Designing a nanobody against a SnoaL-like protein

A loop methionine, with its long, flexible, nonpolar side chain, marks the site considered here on a SnoaL-like domain-containing protein from Actinomycetes. All structures and outcomes below come from computer prediction, and none is measured in an experiment.

Target sequence: MTDQTDRQDISDVLVRYATGIDRRDWPLFRTVFTDDCELDYGEIGTWHGVDAVVDFMVSAHEMAGHTLHRITNQAIDAHGDTATARAYVDALIMAPDNTSGVNAVGFYDDEFVRTDAGWRIRRRRFTTVLVRTVRP

Starting nanobody: QLQLVESGGGLVQAGGSLRLSCTASGSTSAMGWFRQGPGKEREFVAVIYLFFGEIYYVDSVKGRFTISRDNAKNTLYLQMNSLKSEDTAVYYCAAVGKYDGRSKLYWGKGTRVTVSS

Predicted structure:
Amino acid sequence: MTDQTDRQDISDVLVRYATGIDRRDWPLFRTVFTDDCELDYGEIGTWHGVDAVVDFMVSAHEMAGHTLHRITNQAIDAHGDTATARAYVDALIMAPDNTSGVNAVGFYDDEFVRTDAGWRIRRRRFTTVLVRTVRP
Amino acid sequence: QLQLVESGGGLVQAGGSLRLSCTASGSTSAMGWFRQGPGKEREFVAVIYLFFGEIYYVDSVKGRFTISRDNAKNTLYLQMNSLKSEDTAVYYCAAVGKYDGRSKLYWGKGTRVTVSS
């Protein structure tokens, strides 16, 4: 595989993360991470293993209205069977009636590994830049 | 399996107050109140999310209802003030808890609130 193919595949993993959450497709969401992944969301929490990550994401989104995660400005550095990426996340998470919500903006710093099933996130750090209330 | 038990419903005159309680049989994360009025679909009333501790209310109850939590007692409350006939409904507690190692949304059986003129 070329470095360009790997960059596209890694970008597709980042997009699949957003798709899984925003559709509440938790089986799809699970495929983003390795089984032994580590996530560090600072004061929000830290999670070890994909089961814990899925449990948190279900808890954070199951009662929400519309959600929309935009993953942009993807800077991907792939080499062999490992990669790193920084991306911006801009997430909108609405209340159940979609009249108000929260907009969270920040960075993902991700470490990827190539598995037999493709590229997966092994480690993620989320750095919050801004959290604000959204109203009509 | 997580159980949610609501209490505190009853008959009250318009302008009055009630406090609903919901006790969970185990640990919960996100919790909220929903209601279903006669001939209506279930609607959101108030929720507390985990992500940043955000609290949301449906517009029709803002300033009148207050949601709160006592984590030591695994209990969610809804203080309902200045009640109106339109608040008549069965009120349901909802919470995210674990079943068989996975997070899942649970519902209580509901508690009836009737607001008379």

Residues are numbered sequentially along each chain, not by an antibody scheme. Each design is compared with the parent, the best design so far, and its mutations carry forward only if it ranks better.

What happens with V47L and F52I, when binder Val47 rests on target Pro96 and binder Phe52 on target Ile44, Ala104 and Val131? The design ranks worse. No reliable pose emerges. Losing the ring may weaken packing on that nonpolar patch, but either mutation could be responsible.

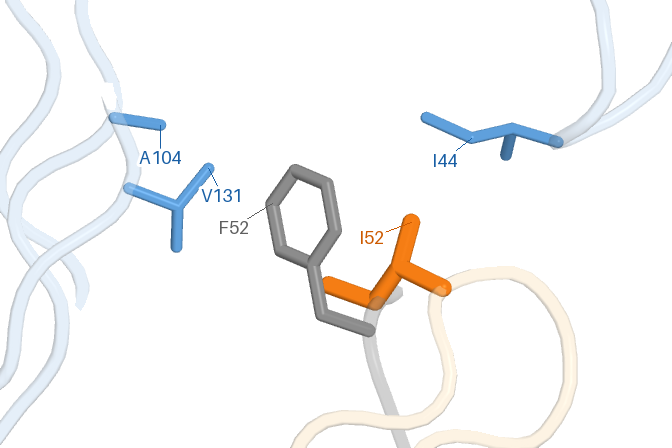
F52I near target Ile44, Ala104 and Val131, with the old side chain gray, the new one orange and target residues blue. In every panel, a dashed line is a polar contact in that particular model; the discussion ignores those that don't recur across predictions.

Binder Phe51 lies against target Phe56 and Ala60, so how does F51N fare? The modelled interface deteriorates, and the binder cannot be placed with confidence. A small polar amide probably covers these hydrophobic helix residues poorly.

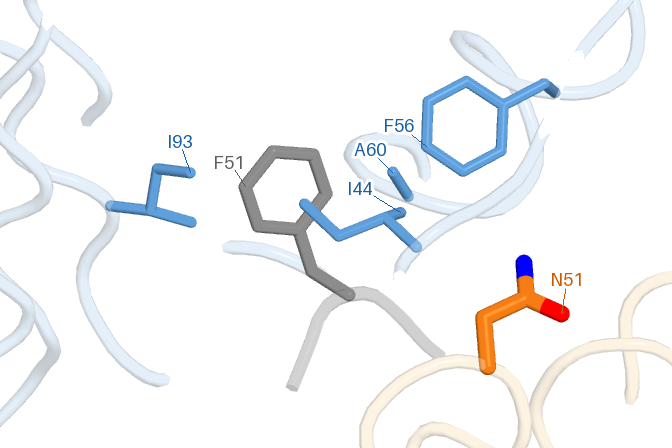
F51N laid onto the parent's pose, with target Ile44, Phe56, Ala60 and Ile93.

What about F51Y, which adds a hydroxyl to that same ring beside target Phe56 and Ala60? The ranking is about the same, so the parent stays. Tyr51 touches target Phe56 and Ser59, while binder Phe52 picks up target Phe56 and Ala60. Keeping the ring seems to preserve comparable packing.

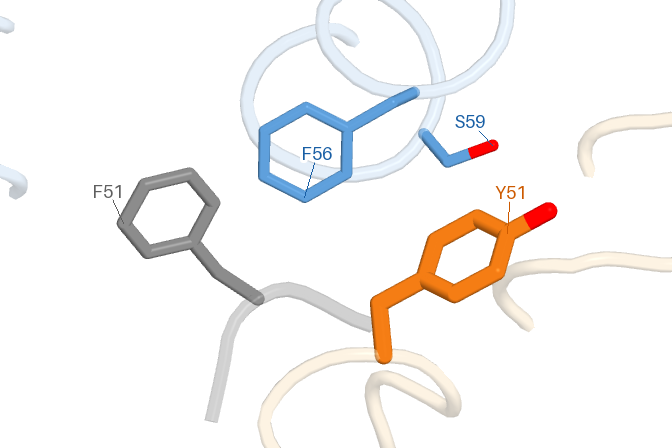
F51Y with target Phe56 and Ser59, the parent laid onto the new pose.

Binder Tyr49 touches target Met63 and Ala64 and hydrogen-bonds to the latter's backbone, while binder Phe52 covers target Ile44, Ala104 and Val131. What follows from Y49R with F52S? This design ranks far worse and has no trustworthy pose. Trading two rings for charged and polar groups likely strips away hydrophobic contact, though their shares cannot be separated.

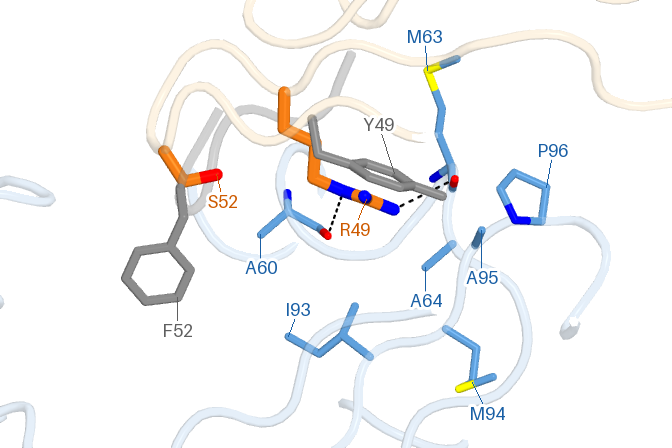
Y49R and F52S, with target Ala60, Met63, Ala64 and Ile93 through Pro96.

Binder Gly32 only grazes target Met63, so what does G32W do? The modelled interface deteriorates sharply, leaving the pose uncertain. There may be no room for an indole here.

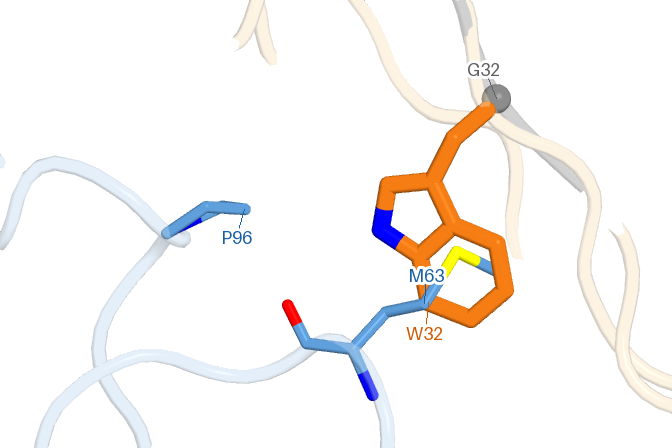
G32W laid onto the parent's pose, with target Met63 and Pro96.

How does F52T fare alone, replacing the ring that meets target Ile44, Ala104 and Val131? It ranks worse. Its contacts cannot be read reliably, but threonine is probably too short and polar to cover that patch.

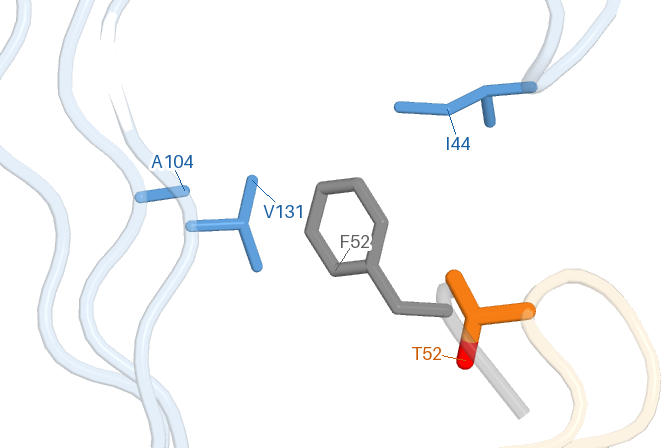
F52T with target Ile44, Ala104 and Val131.

Binder Tyr49 sits on target Met63 and Ala64, and binder Tyr56 on target Ala95 and Gly101; they hydrogen-bond to the target backbone at Ala64 and Val102, respectively. What comes of Y49W with Y56F? The modelled interface improves, and this design becomes the parent. Trp49 spans target Ala64, Ile93, Met94, Ala95 and Val102, while binder Phe56 meets target Ala95, Ser100, Gly101, Val102 and Thr133. Broader packing plausibly outweighs the lost hydrogen bonds, although neighboring contacts also shift and this comparison credits only the pair.

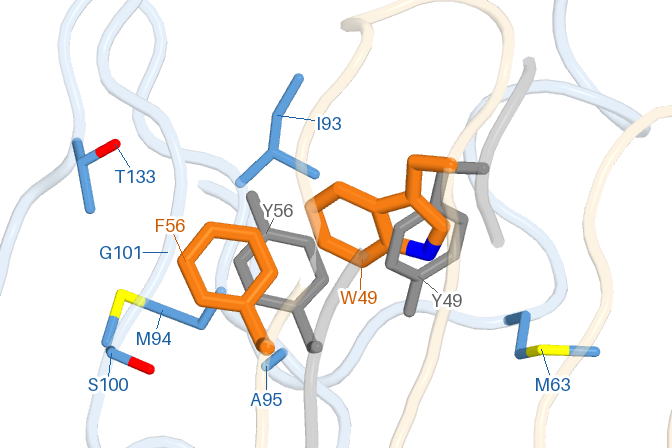
Y49W and Y56F, with target Met63, Ile93, Met94, Ala95, Ser100, Gly101 and Thr133.

In this parent, binder Phe51 touches target Ile44, Phe56 and Ala60. How does F51Y rank here? It comes out about level and is not kept. Tyr51 exchanges target Ile44 for Ser59 and retains the others, apparently an even trade.

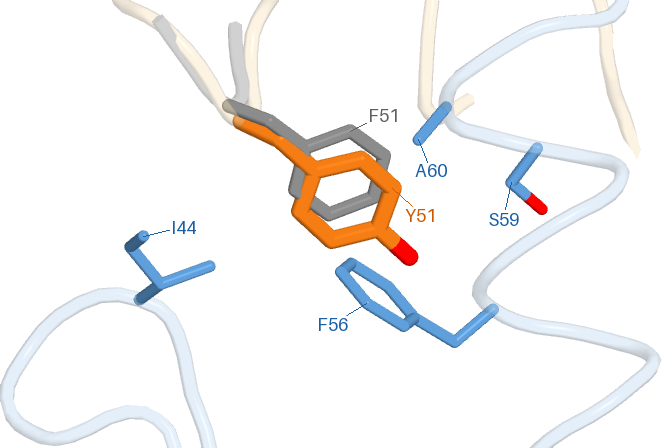
F51Y with target Ile44, Phe56, Ser59 and Ala60.

What does G32V do, adding a small branched side chain where binder Gly32 brushes target Met63? The design ranks far worse. Val32 does reach Met63, but binder Val47 loses it, and binder Ser103 loses its backbone hydrogen bond to target Asp55. Together with the tryptophan result, this suggests that added bulk here disturbs the surrounding fit.

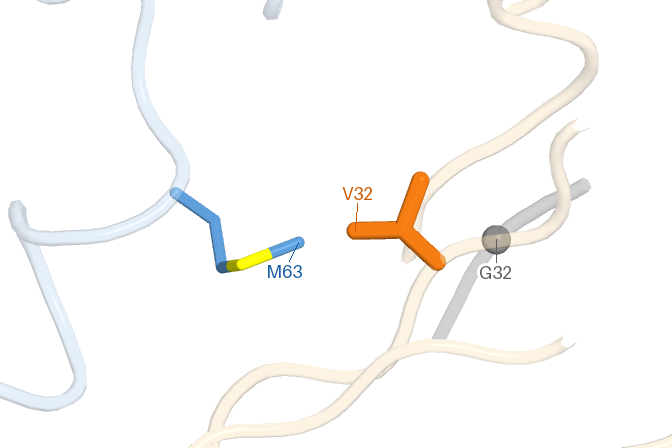
G32V beside target Met63.

Binder Leu105 leans on target Glu62, so what is the effect of L105K? The design ranks better and becomes the parent. Lys105 lies against target Met63, and binder Phe56 lets go of target Thr133. Lysine's carbon chain can pack while its charge may suit the nearby glutamate, but no salt bridge appears, so the explanation is tentative.

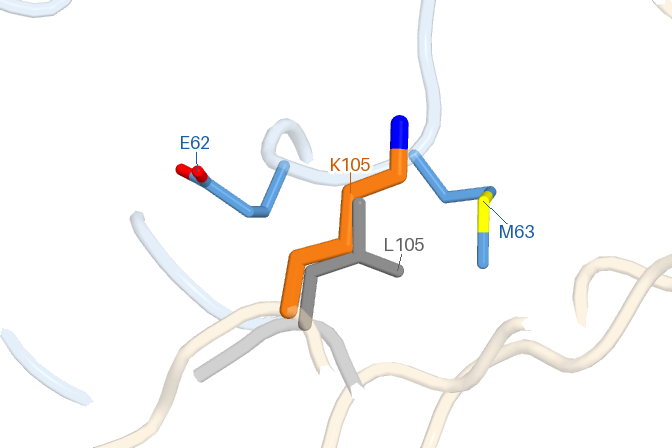
L105K with target Glu62 and Met63.

What happens when A94Y enlarges binder Ala94, already in contact with target Met63? The modelled interface deteriorates greatly. Tyr94 still touches Met63, and binder Trp107 joins it, but binder Ala30 loses that contact. Binder Ser29 and Trp49 also lose hydrogen bonds to the target backbone at Ser59 and Met63. The large ring probably pushes this stretch out of position.

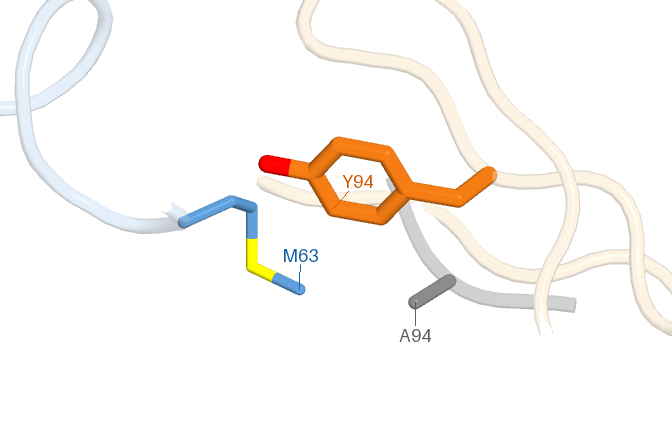
A94Y beside target Met63.

With Lys105 in place, binder Phe51 contacts target Phe56, Ser59 and Ala60. What does F51Y do in this setting? It ranks better and is carried forward. Tyr51 nestles against target Ile44, Phe56 and Ala60 and hydrogen-bonds to target Ser59. That bond, absent from both earlier F51Y designs, may explain the gain: a mutation's value can depend on its parent.

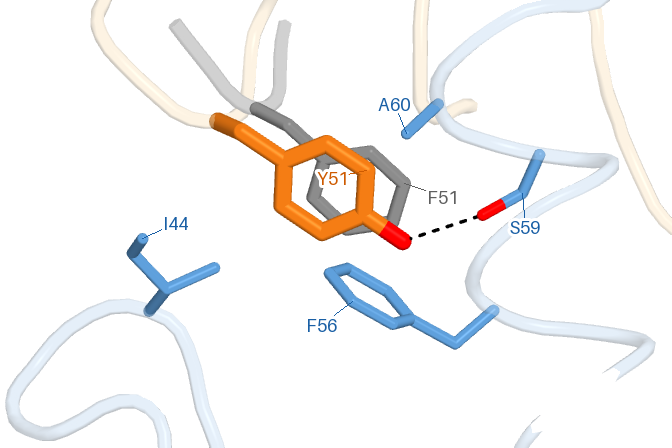
F51Y among target Ile44, Phe56, Ser59 and Ala60.

Binder Tyr99 has no consistent contact with the target, so how does Y99D fare? The ranking hardly moves, and the parent stays. Asp99 makes no lasting contact either, which probably explains why so different a side chain is tolerated.

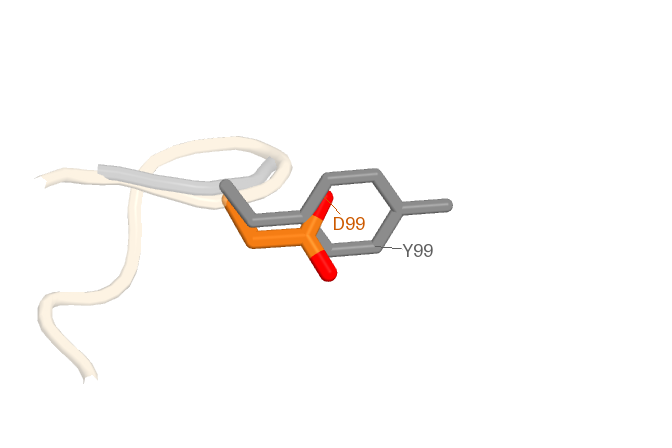
Y99D, with no target residue near enough to draw.

Binder Val47 touches target Met63, and binder Phe56 covers target Ala95, Ser100, Gly101 and Val102. What results from V47N with F56Y? The design ranks far worse. Asn47 only skims target Met63 and Pro96. Tyr56 hydrogen-bonds to the target backbone at Ile93 and Val102, yet Met63 loses its packing with binder Ala30 and its hydrogen bond with binder Trp49. The added polar groups may shift the binder's seating.

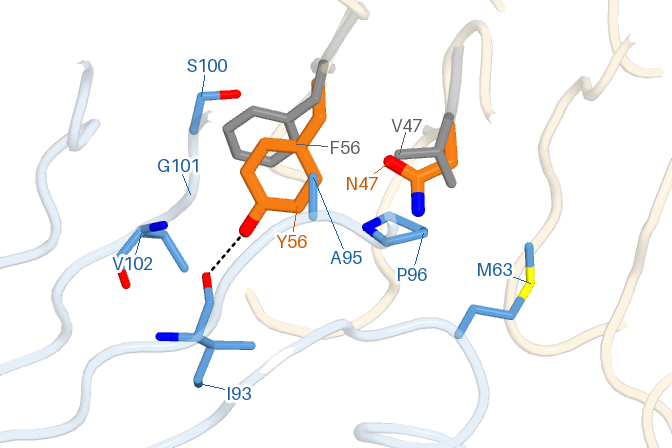
V47N and F56Y, with target Met63, Ile93, Ala95, Pro96 and Ser100 through Val102.

And F56Y alone, on the ring facing target Ala95, Ser100, Gly101 and Val102? The modelled interface deteriorates steeply. Tyr56 hydrogen-bonds to the backbone of target Gly101, but the same Met63 interactions vanish, and binder Trp49 leaves target Val102. The hydroxyl alone is thus enough for a large loss in this parent, perhaps because accommodating it displaces the tryptophan. The effect of V47N remains unresolved.

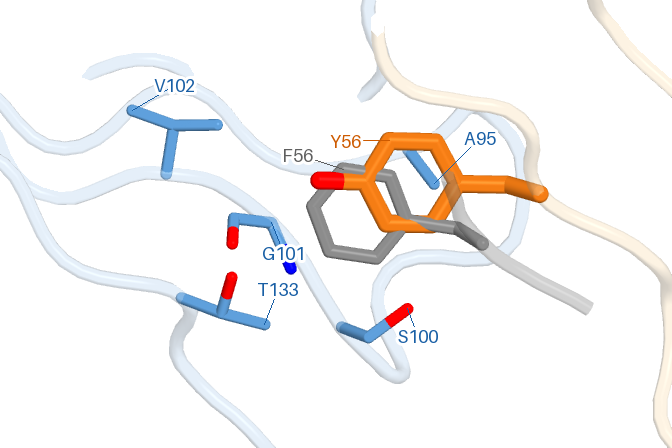
F56Y with target Ala95, Ser100, Gly101, Val102 and Thr133.

What does E54S change, given that binder Glu54 rests against target Val102? The design ranks about the same and is not kept. Ser54 scarcely reaches Val102, while binder Tyr51 adds packing on target Ser59. The glutamate's contact seems to matter little.

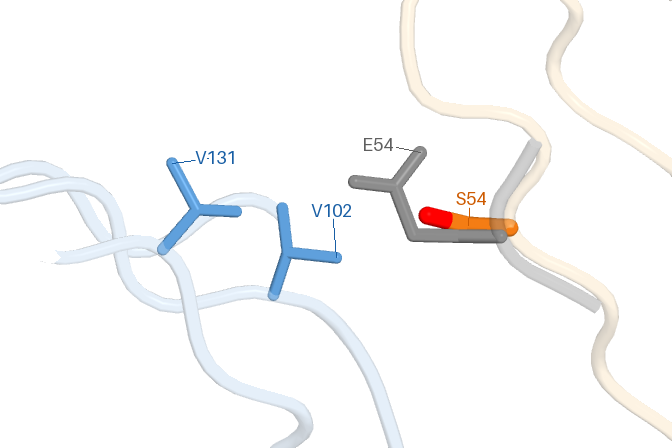
E54S with target Val102 and Val131.

Binder Phe52 now sits on target Ile44 and Val131, so how does F52Y rank? It is about even with the parent, which is retained. Tyr52 keeps both contacts, and binder Lys62 no longer lies near the like-charged target Arg135. Given the threonine result, the ring seems to matter more than the presence of a hydroxyl.

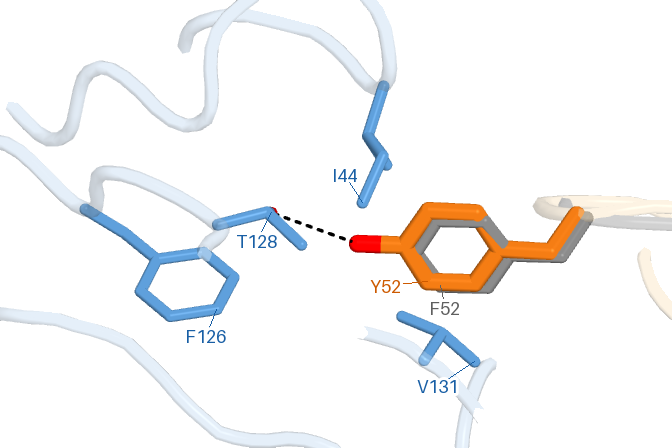
F52Y with target Ile44, Phe126, Thr128 and Val131.

The best design overall carries Y49W, F51Y, Y56F and L105K. It ranks far better than the start, and its interface is predicted with confidence.

Final nanobody: QLQLVESGGGLVQAGGSLRLSCTASGSTSAMGWFRQGPGKEREFVAVIWLYFGEIFYVDSVKGRFTISRDNAKNTLYLQMNSLKSEDTAVYYCAAVGKYDGRSKKYWGKGTRVTVSS

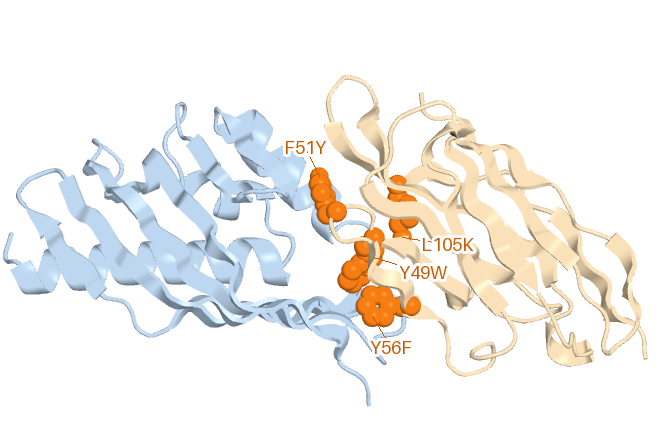
The final complex, with the target pale blue, the binder pale orange and side chains that differ from the start as orange spheres.

Against this target, the predictions favor a cluster of aromatic binder residues. Tryptophan at 49 paired with phenylalanine at 56 covers the target surface around Ala95 and Val102, and the tryptophan also hydrogen-bonds to the backbone of target Met63. Binder position 51 suits a ring against target Phe56 and Ala60, with tyrosine preferred when it can bond to target Ser59. Position 52 accepts phenylalanine or tyrosine over target Ile44 and Val131. Lysine is favored over leucine at binder position 105, beside target Glu62 and Met63, while binder Lys98 and Ser103, never varied, supply polar contacts to target Asp55.

Binder positions 54 and 99 tolerate the changes tried. The predictions disfavor small polar residues at 51 or 52, a hydroxyl on the ring at 56 alongside Trp49, and added bulk at 32 or 94, where small residues appear to leave room for the target's methionine.